# Nanobody design against the E3 ubiquitin-protein ligase SINA-like 2

Target, SINA-like 2 from Brassicaceae (possibly a single domain): MRNKCPACTLPIGNYRSRIMERVVTAVVVPCPNAKHGCKEKFSYGKELAHEKKCAFAPCYCPARNCNYSGVYKDLYSHYDVKHRVTSDNFSCGYPHNACVSVREGLLVLEEYRDGPLVVVQSFKEPQGVCVSVNCIAPSAPGVVKYSYELSYSRGGNNMTFGSGEMNRIRKVSFETPEKDFMLIPYYHQGEVNVLKVLNICIRRVVEEEAEEEEEEHEDEEEEDEDED

Starting nanobody: EVQLVESGGGLVQAGGSLRLSCAASGRTSDILLVGWFRQAPGKERTFVARIYWEFDFTYYADSVKGRFTISRDNAKNTVYLQMNSLKPEDTAIYYCAAVLEGDYSSGQGYWGQGTQVTVSS

Predicted complex (target, then binder):
Amino acid sequence: MRNKCPACTLPIGNYRSRIMERVVTAVVVPCPNAKHGCKEKFSYGKELAHEKKCAFAPCYCPARNCNYSGVYKDLYSHYDVKHRVTSDNFSCGYPHNACVSVREGLLVLEEYRDGPLVVVQSFKEPQGVCVSVNCIAPSAPGVVKYSYELSYSRGGNNMTFGSGEMNRIRKVSFETPEKDFMLIPYYHQGEVNVLKVLNICIRRVVEEEAEEEEEEHEDEEEEDEDED
Amino acid sequence: EVQLVESGGGLVQAGGSLRLSCAASGRTSDILLVGWFRQAPGKERTFVARIYWEFDFTYYADSVKGRFTISRDNAKNTVYLQMNSLKPEDTAIYYCAAVLEGDYSSGQGYWGQGTQVTVSS
Repeated sequence: MRNKCPACTLPIGNYRSRIMERVVTAVVVPCPNAKHGCKEKFSYGKELAHEKKCAFAPCYCPARNCNYSGVYKDLYSHYDVKHRVTSDNFSCGYPHNACVSVREGLLVLEEYRDGPLVVVQSFKEPQGVCVSVNCIAPSAPGVVKYSYELSYSRGGNNMTFGSGEMNRIRKVSFETPEKDFMLIPYYHQGEVNVLKVLNICIRRVVEEEAEEEEEEHEDEEEEDEDED
Repeated sequence: EVQLVESGGGLVQAGGSLRLSCAASGRTSDILLVGWFRQAPGKERTFVARIYWEFDFTYYADSVKGRFTISRDNAKNTVYLQMNSLKPEDTAIYYCAAVLEGDYSSGQGYWGQGTQVTVSS
């Protein structure tokens, strides 16, 4: 009985290994962002993968000398209270004329009531000025998604860049992005140090469609009821 | 290190005009932009108009576009808000605010004490 114990007939090494695996997987730990309100709990080791996609993951104030961090909804309130003079408001679906100074390279947009902060950044490059648009929020289910259209007009010419999904970032970067930006060549803007006047239209992406079930809330009859 | 003083407020009848002034002192050579904001009783402060100190780029809230004009006199370190065709809903305390070069991305601004504008019907 070379590989069996009288008290148990299983191979001792293998049996202990399976027990340790079950103990490890039975350990439930809270999300690392529980202090910010996340109530999710996970098997040991799985909480770190969730942390990157948690709606409560900390987001960072885009103001350069501000060290505030918190849930993206609280960041909106923080910015609106502490930094209001340096932000513009926007309404989804309506064009907004914005100015981004080449020297400052940053403009914060706030939706009137709430939402993630939207950040327009400019980056001076040899071929022109790169303009990016991001919102400060985690990439998590249930967090709002935006689309946008950005345009620049000068001297009768117009340039447009559109995105069906604005990138969600937790912290702004001051390095020129590799993608998802509009390039404004210098021949369109005159002097290199002149401010950029941009038009931006931001929209909430609405697609989960609950509408599928509620809007069926009788979609058929609504379609038939459509009058001229 | 920048101080702002608003003046020019007062009582005016609907359809009338006022000109507000925002005089800046201190580190005025570092001013990037000046804006006007207003706060109606019981409401939050809202944007009215903005001008960049060194060039004539201006921006207006939709509610005042065509009626208000922002301008500057850098020799006097003063920004003006010409308010025409005033309406009772323009009644508010009007504040000017300045943002210094390099402070925009830090989110810092300097505020005046405000001047009352009252528009009677």

The site takes in a helical stretch of the target (D80 to T86), neighbouring strands (around D88, H96 to S101, L106 and V194 to V197) and loops bearing R64, R103 and E104. The nanobody's framework meets the helix, CDR2 lies on the strands, and CDR3 reaches the helix and loops. Numbering is sequential along each chain and follows no antibody scheme.

Every structure and outcome here is computed, and nothing has been measured. Each mutant is built from, and compared with, the incumbent, the best design up to that point.

## CDR2 on the strands, CDR3 by the loops

The first mutant combines Y52W and S105A. In CDR2, Y52 rests on target C99 and L195; in CDR3, S105 makes backbone hydrogen bonds with target R64 and E104. The pair is predicted to strengthen binding greatly and becomes the incumbent. A105 keeps those bonds and packs against target R64, E104 and L106, suggesting that a methyl suits this partly nonpolar niche. W52 stays on target C99, while the binder's F55 and F57 gain contacts along the strands. Either replacement could be responsible.

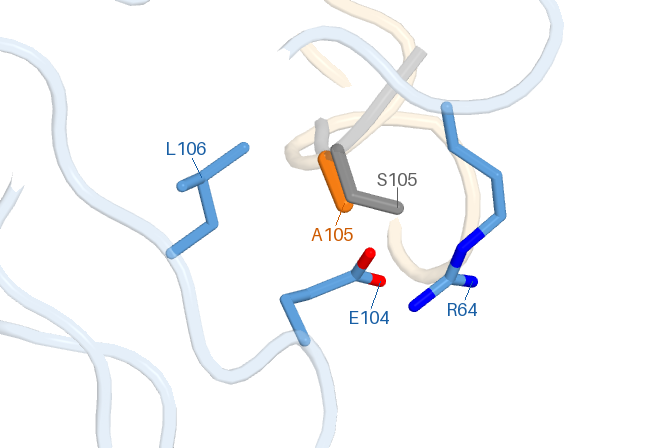
S105A beside target R64, E104 and L106, with the old side chain gray, the new one orange and target residues blue. The close-ups each come from a single predicted structure, whose polar contacts are dashed; the discussion ignores those that don't recur across predictions.

Y104V and G107S both alter CDR3. Y104 hydrogen-bonds to the backbone of target T86 and lies against T86, E104, L106 and L107, while G107 makes a backbone bond to target H83. The likely effect, as modeled, is weaker binding. S107 adds a hydrogen bond to target H83, but V104 trades the tyrosine's contacts for target N65, and A105 loses some of its hold. Valine may be too short to span from helix to strand.

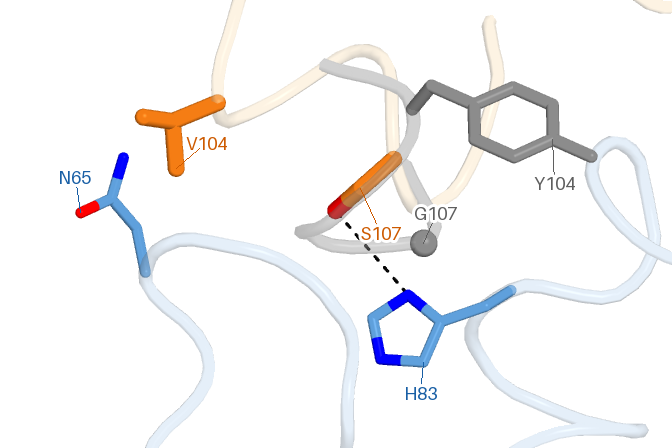
Y104V and G107S near target N65 and H83, with the old binder laid onto the new pose.

W52Y, F55Y and A105V come together. W52 touches target C99, F55 covers C99, V194 and K196, and A105 sits among R64, E104 and L106. With these replacements, the binder is predicted to grip much worse. Y52 gains a hydrogen bond to the backbone of target C99, but Y55 leaves that residue, and V105 loses target L106 and the backbone bond to E104. A branched side chain may fit poorly at 105, though the CDR2 changes could equally be to blame.

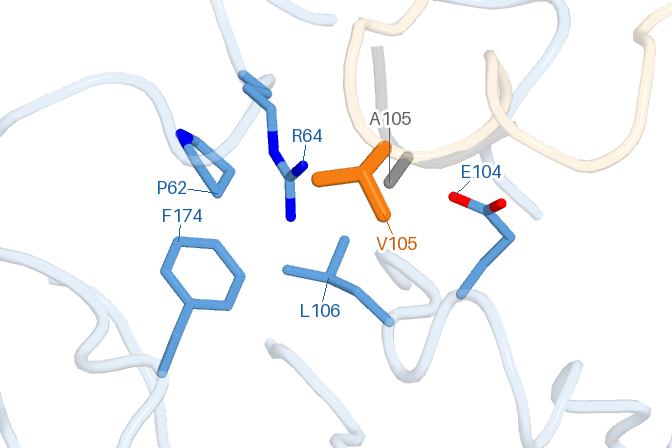
A105V among target P62, R64, E104, L106 and F174.

The next mutant carries F57V and G102I. F57 lies across target N97, A98 and C99, and G102 makes a backbone bond to target E104. When the pair is modeled, the complex is strongly destabilized. V57 touches only target K196, I102 finds no lasting partner, and A105 and G107 lose backbone bonds to target E104 and H83. Losing a flat ring from the strand is a plausible cause, as is a branched residue distorting CDR3.

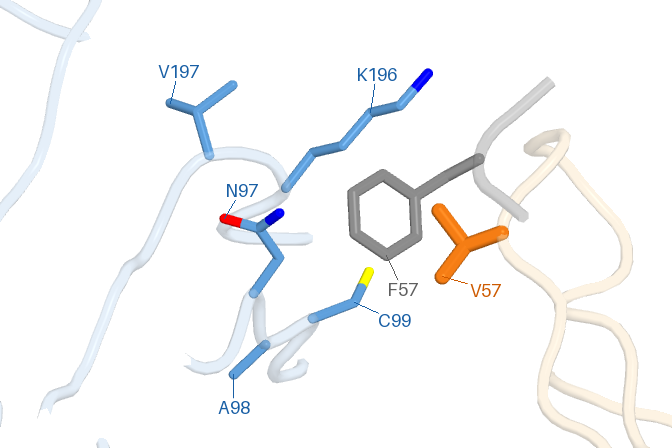
F57V with target N97, A98, C99, K196 and V197.

W52S alone removes the large ring resting on target C99. It is predicted to leave binding about unchanged, and the incumbent stays. S52 only grazes that cysteine, but the surrounding contacts shift: the binder's E54 forms a salt bridge with target K196, R50 bonds to target N89, and F55 moves from target V194 to V197. These gains may offset the lost packing, so tryptophan is not indispensable here.

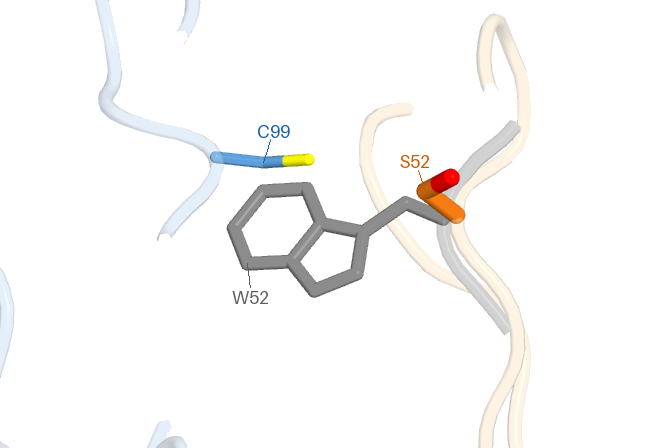
W52S next to target C99, with the old binder laid onto the new pose.

R50K, A97N and A105L are made together. R50 forms a salt bridge with target D88 and bonds to the S87 backbone, A97 brushes target V85, and A105 fills the niche by target L106. The likely effect in the model is binding that is neither stronger nor weaker, so none is kept. K50 preserves the salt bridge, and L105 still packs on target R64, E104 and L106. N97 settles against target V85, while the binder's V99 and W111 lose contacts on the helix. Gains and losses may cancel.

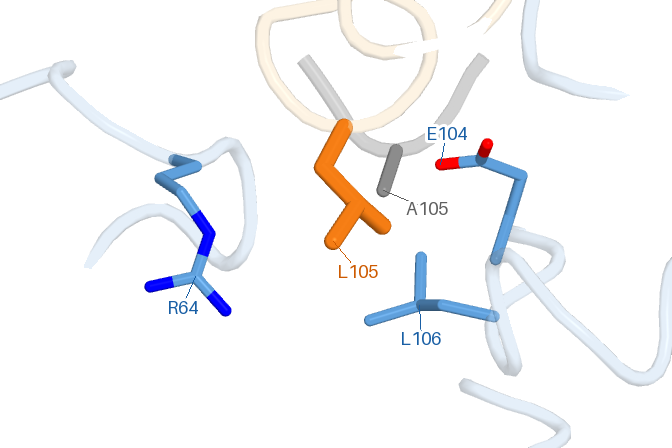
A105L against target R64, E104 and L106.

A105L returns with W52Y and F55Y, again replacing the residues on target C99, V194 and K196 and the alanine by R64. With this set, the binder's predicted grip is far worse. Y52 bonds to the backbone of target C99, Y55 leaves its patch to bond with target R103, and L105 loses its backbone bonds. Leucine was tolerated in the previous mutant, so suspicion falls on the tyrosine pair, now present in two large losses.

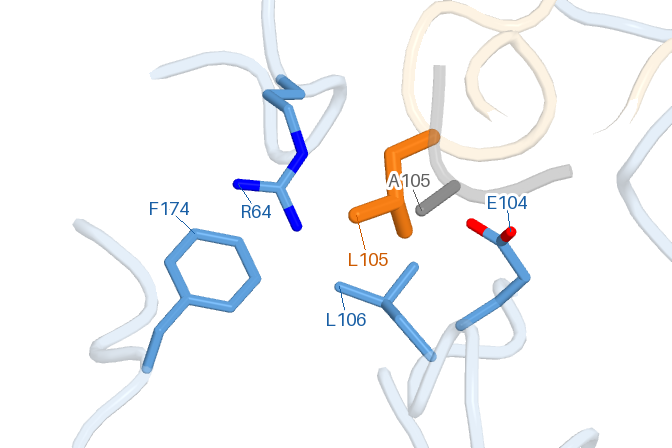
A105L with target R64, E104, L106 and F174.

## Around the helix and its flanking contacts

L33F changes a CDR1 residue that has no consistent contact with the target. It is predicted to strengthen binding and joins the incumbent. F33 only skims target V85 and T86, while the binder's L32 now packs on target E104. The ring may fill space beside the helix and position its neighbour, but such light contacts do not fully explain the gain.

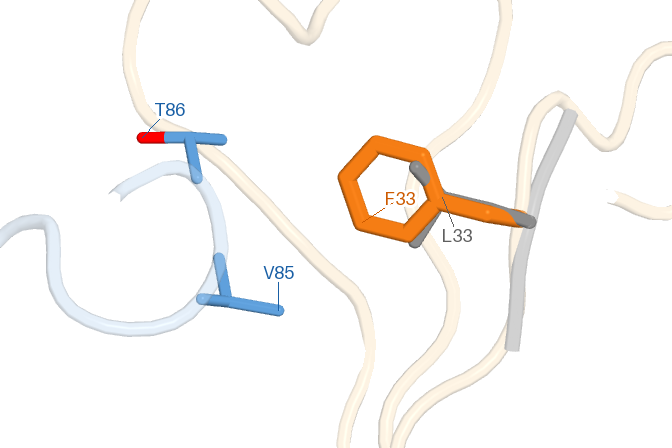
L33F beside target V85 and T86.

V99L, E101R and S106K all fall in CDR3. V99 packs on target V85 and T86, E101 forms a salt bridge with target R103, and S106 lightly meets target A63, R64, N65 and H83. When these are modeled, the complex is severely destabilized, and no reliable binding arrangement emerges. There are thus no new contacts to read. Putting arginine opposite target R103 would turn attraction into repulsion, a likely cause, though leucine might also crowd the helix.

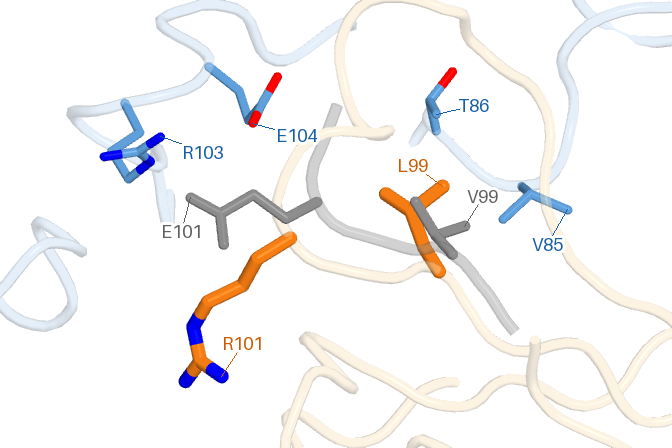
V99L and E101R with target V85, T86, R103 and E104.

S106K is next combined with F55V and Q108L. F55 covers target C99, V194 and K196, S106 hovers by the R64 loop, and Q108 grazes target V85 and T86. The likely effect, by computation, is stronger binding, and all three pass into the incumbent. V55 keeps target V194, and the binder's D56 gains a backbone bond to target K196, perhaps because the smaller neighbour lets it approach. K106 packs along target R64 despite their like charges, while L108 remains in light contact with the helix. The credit cannot be divided, but lysine at 106 is evidently acceptable.

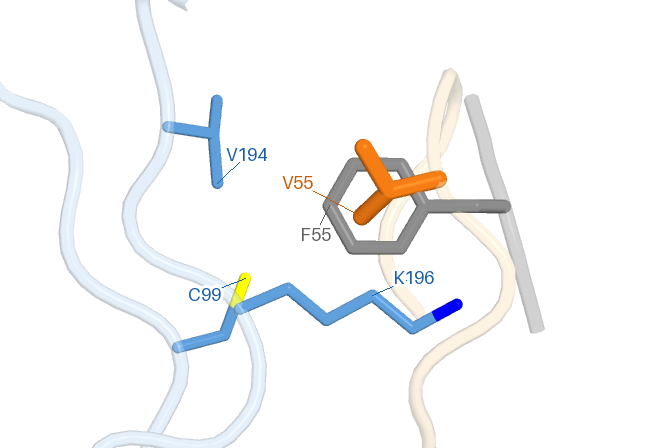
F55V near target C99, V194 and K196.

## The strand face and the R64 and E104 loops

W52V and K106A shrink two side chains. W52 now spans target C99, V100 and S101, and K106 leans on target R64. With both replaced, the binder is expected to grip worse. V52 retains only target C99, A106 scarcely reaches the loop, and the binder's V55, D56 and F57 lose contacts with target V194, K196 and A98. CDR2 seems to loosen. Since serine at 52 was tolerated earlier, when F55 was present, size alone is an incomplete explanation, and the lost lysine may contribute.

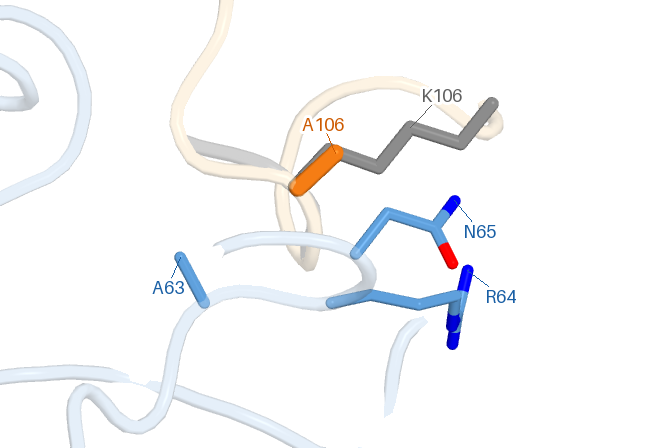
K106A beside target A63, R64 and N65.

G102E replaces the glycine whose backbone bonds to target E104. When it is modeled, the complex is essentially unaffected, and the incumbent stands. E102 makes no stable contact, and Y104 and A105 also lose backbone bonds to target E104. New packing, of F33 on target T86 and Y104 on target S101, may compensate. Glycine is therefore not strictly required.

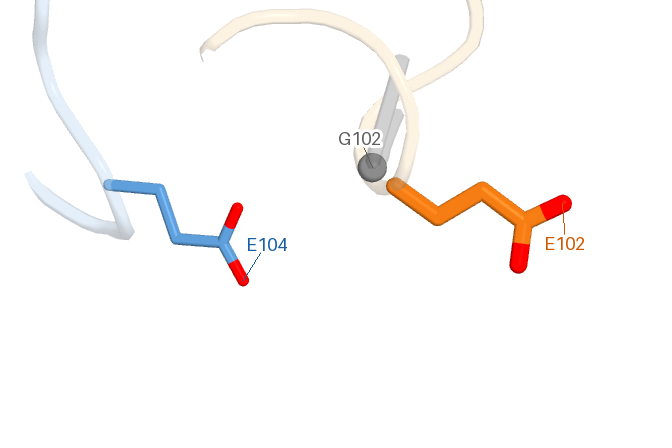
G102E near target E104.

R50K is now tested alone. R50 pairs with target D88 and hydrogen-bonds to the backbone of V85 and S87. The replacement is predicted to leave binding much as it was and is not adopted. K50 drops the backbone bonds but keeps the salt bridge, and L32 regains target E104. Positive charge appears to matter more than which residue supplies it.

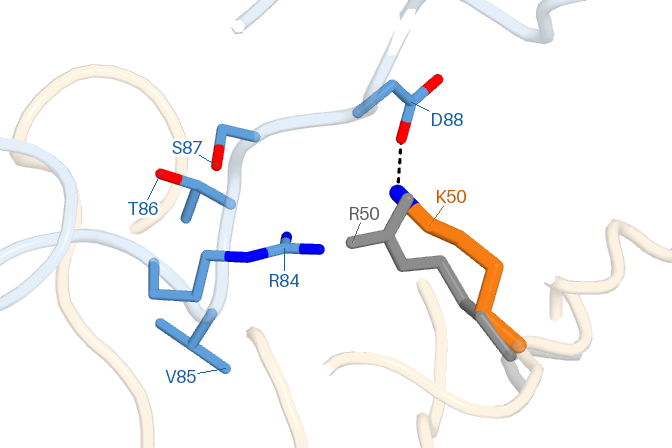
R50K with target R84, V85, T86, S87 and D88.

W52N, F57M and Y104V remove three aromatic rings. W52 and F57 together cover target N97 to S101, and Y104 lies on target T86 and E104. The likely effect is much weaker predicted binding. N52 hardly meets target C99, M57 keeps only target N97, and V104 makes glancing contacts. Hydrogen bonds from the binder's D56, Y59 and A105 also disappear. CDR2 and CDR3 both seem to lose the broad surfaces that seat them.

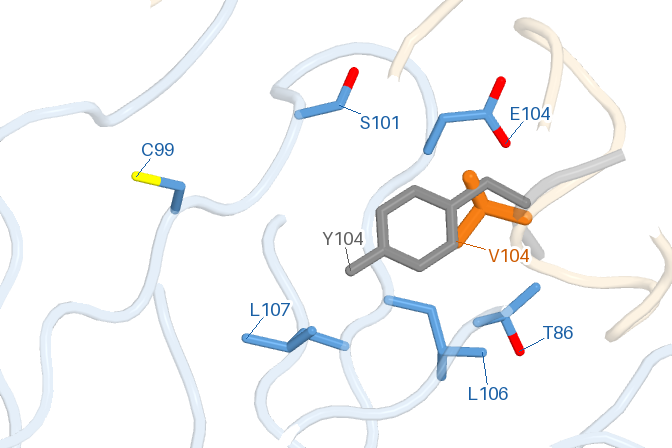
Y104V among target T86, C99, S101, E104, L106 and L107.

W52V is paired with Y104L, again removing the rings on target C99 to S101 and on T86 and E104. With these, the modeled binder grips worse. V52 shifts to target L195, and L104 holds only target T86. V55, D56 and F57 lose the same contacts as in the earlier W52V mutant, which suggests that valine at 52 unsettles CDR2. Leucine's share of the loss is unresolved.

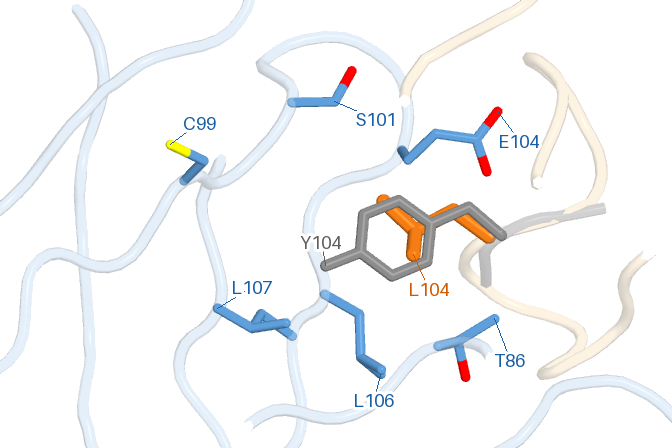
Y104L among target T86, C99, S101, E104, L106 and L107.

## The D88 strand and the helix

Y59N replaces a CDR2 tyrosine that packs on target D88 and H96 and bonds to the N89 backbone. When it is modeled, the complex is about as stable as before, and the tyrosine is retained. N59 only brushes target D88 and N97, but the binder's Y104 gains packing on target L106 and L107 and a bond to the V108 backbone. That adjustment may cover the loss.

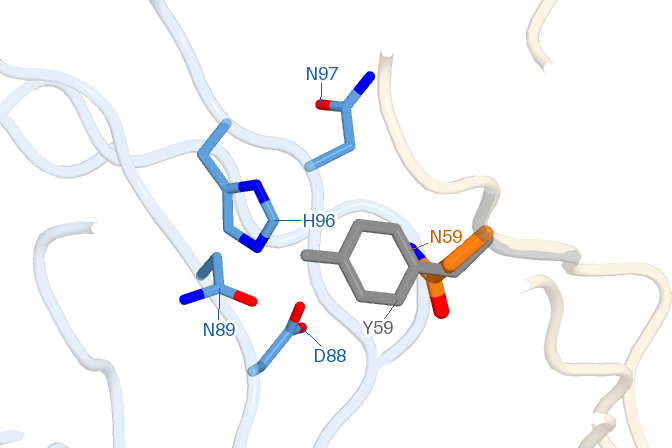
Y59N with target D88, N89, H96 and N97.

L108Y enlarges a CDR3 residue in light contact with target V85 and T86. It is predicted to weaken binding sharply. Y108 packs on target T86, and other contacts form, including a hydrogen bond from E101 to target S101. However, F37 leaves target R84, R50 loses its bond to the target's V85 backbone, and Y59 leaves target H96. The bulky ring may lever the nanobody away from the helix.

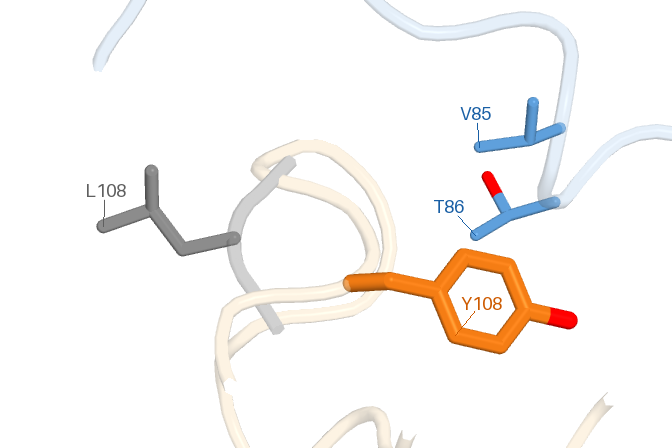
L108Y by target V85 and T86, with the old binder laid onto the new pose.

## What the target wants

The best design carries L33F, Y52W, F55V, S105A, S106K and Q108L. It is predicted to bind far better than the start, with a confidently modeled interface.

Final nanobody: EVQLVESGGGLVQAGGSLRLSCAASGRTSDILFVGWFRQAPGKERTFVARIWWEVDFTYYADSVKGRFTISRDNAKNTVYLQMNSLKPEDTAIYYCAAVLEGDYAKGLGYWGQGTQVTVSS

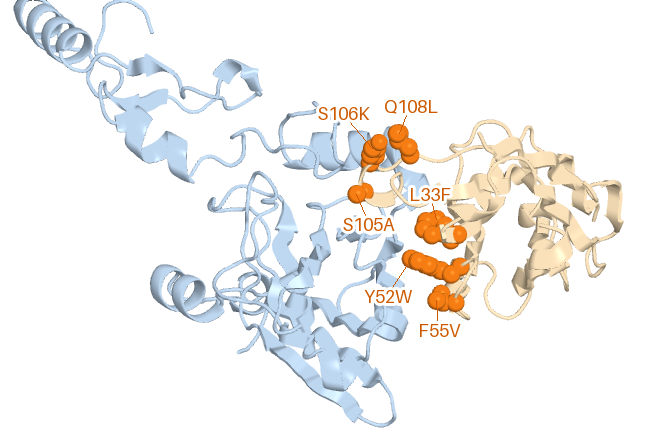
The whole final complex, with the target pale blue, the binder pale orange and side chains that differ from the start as orange spheres.

At the helix, the predictions favor nonpolar cover for target V85 and T86, supplied by the binder's F37, V99 and W111, with phenylalanine at 33 and leucine at 108 alongside. They also favor retaining complementary charges: arginine or lysine at 50 for target D88, and glutamate at 101 for target R103.

On the strands, the favored arrangement is W52 and F57 over target N97 to S101, with a compact V55 on target V194. In CDR3 it is Y104 across target T86 and E104, a small A105 whose backbone bonds to target R64 and E104, and K106 along that arginine. Positions 59 and 102 tolerate asparagine and glutamate, respectively.

The clearest thing to avoid is tyrosine at 108. The predictions also disfavor valine at 52, tyrosines at both 52 and 55, loss of the ring at 57 or 104, and charge reversal at 101, although each of these was tested only alongside other replacements.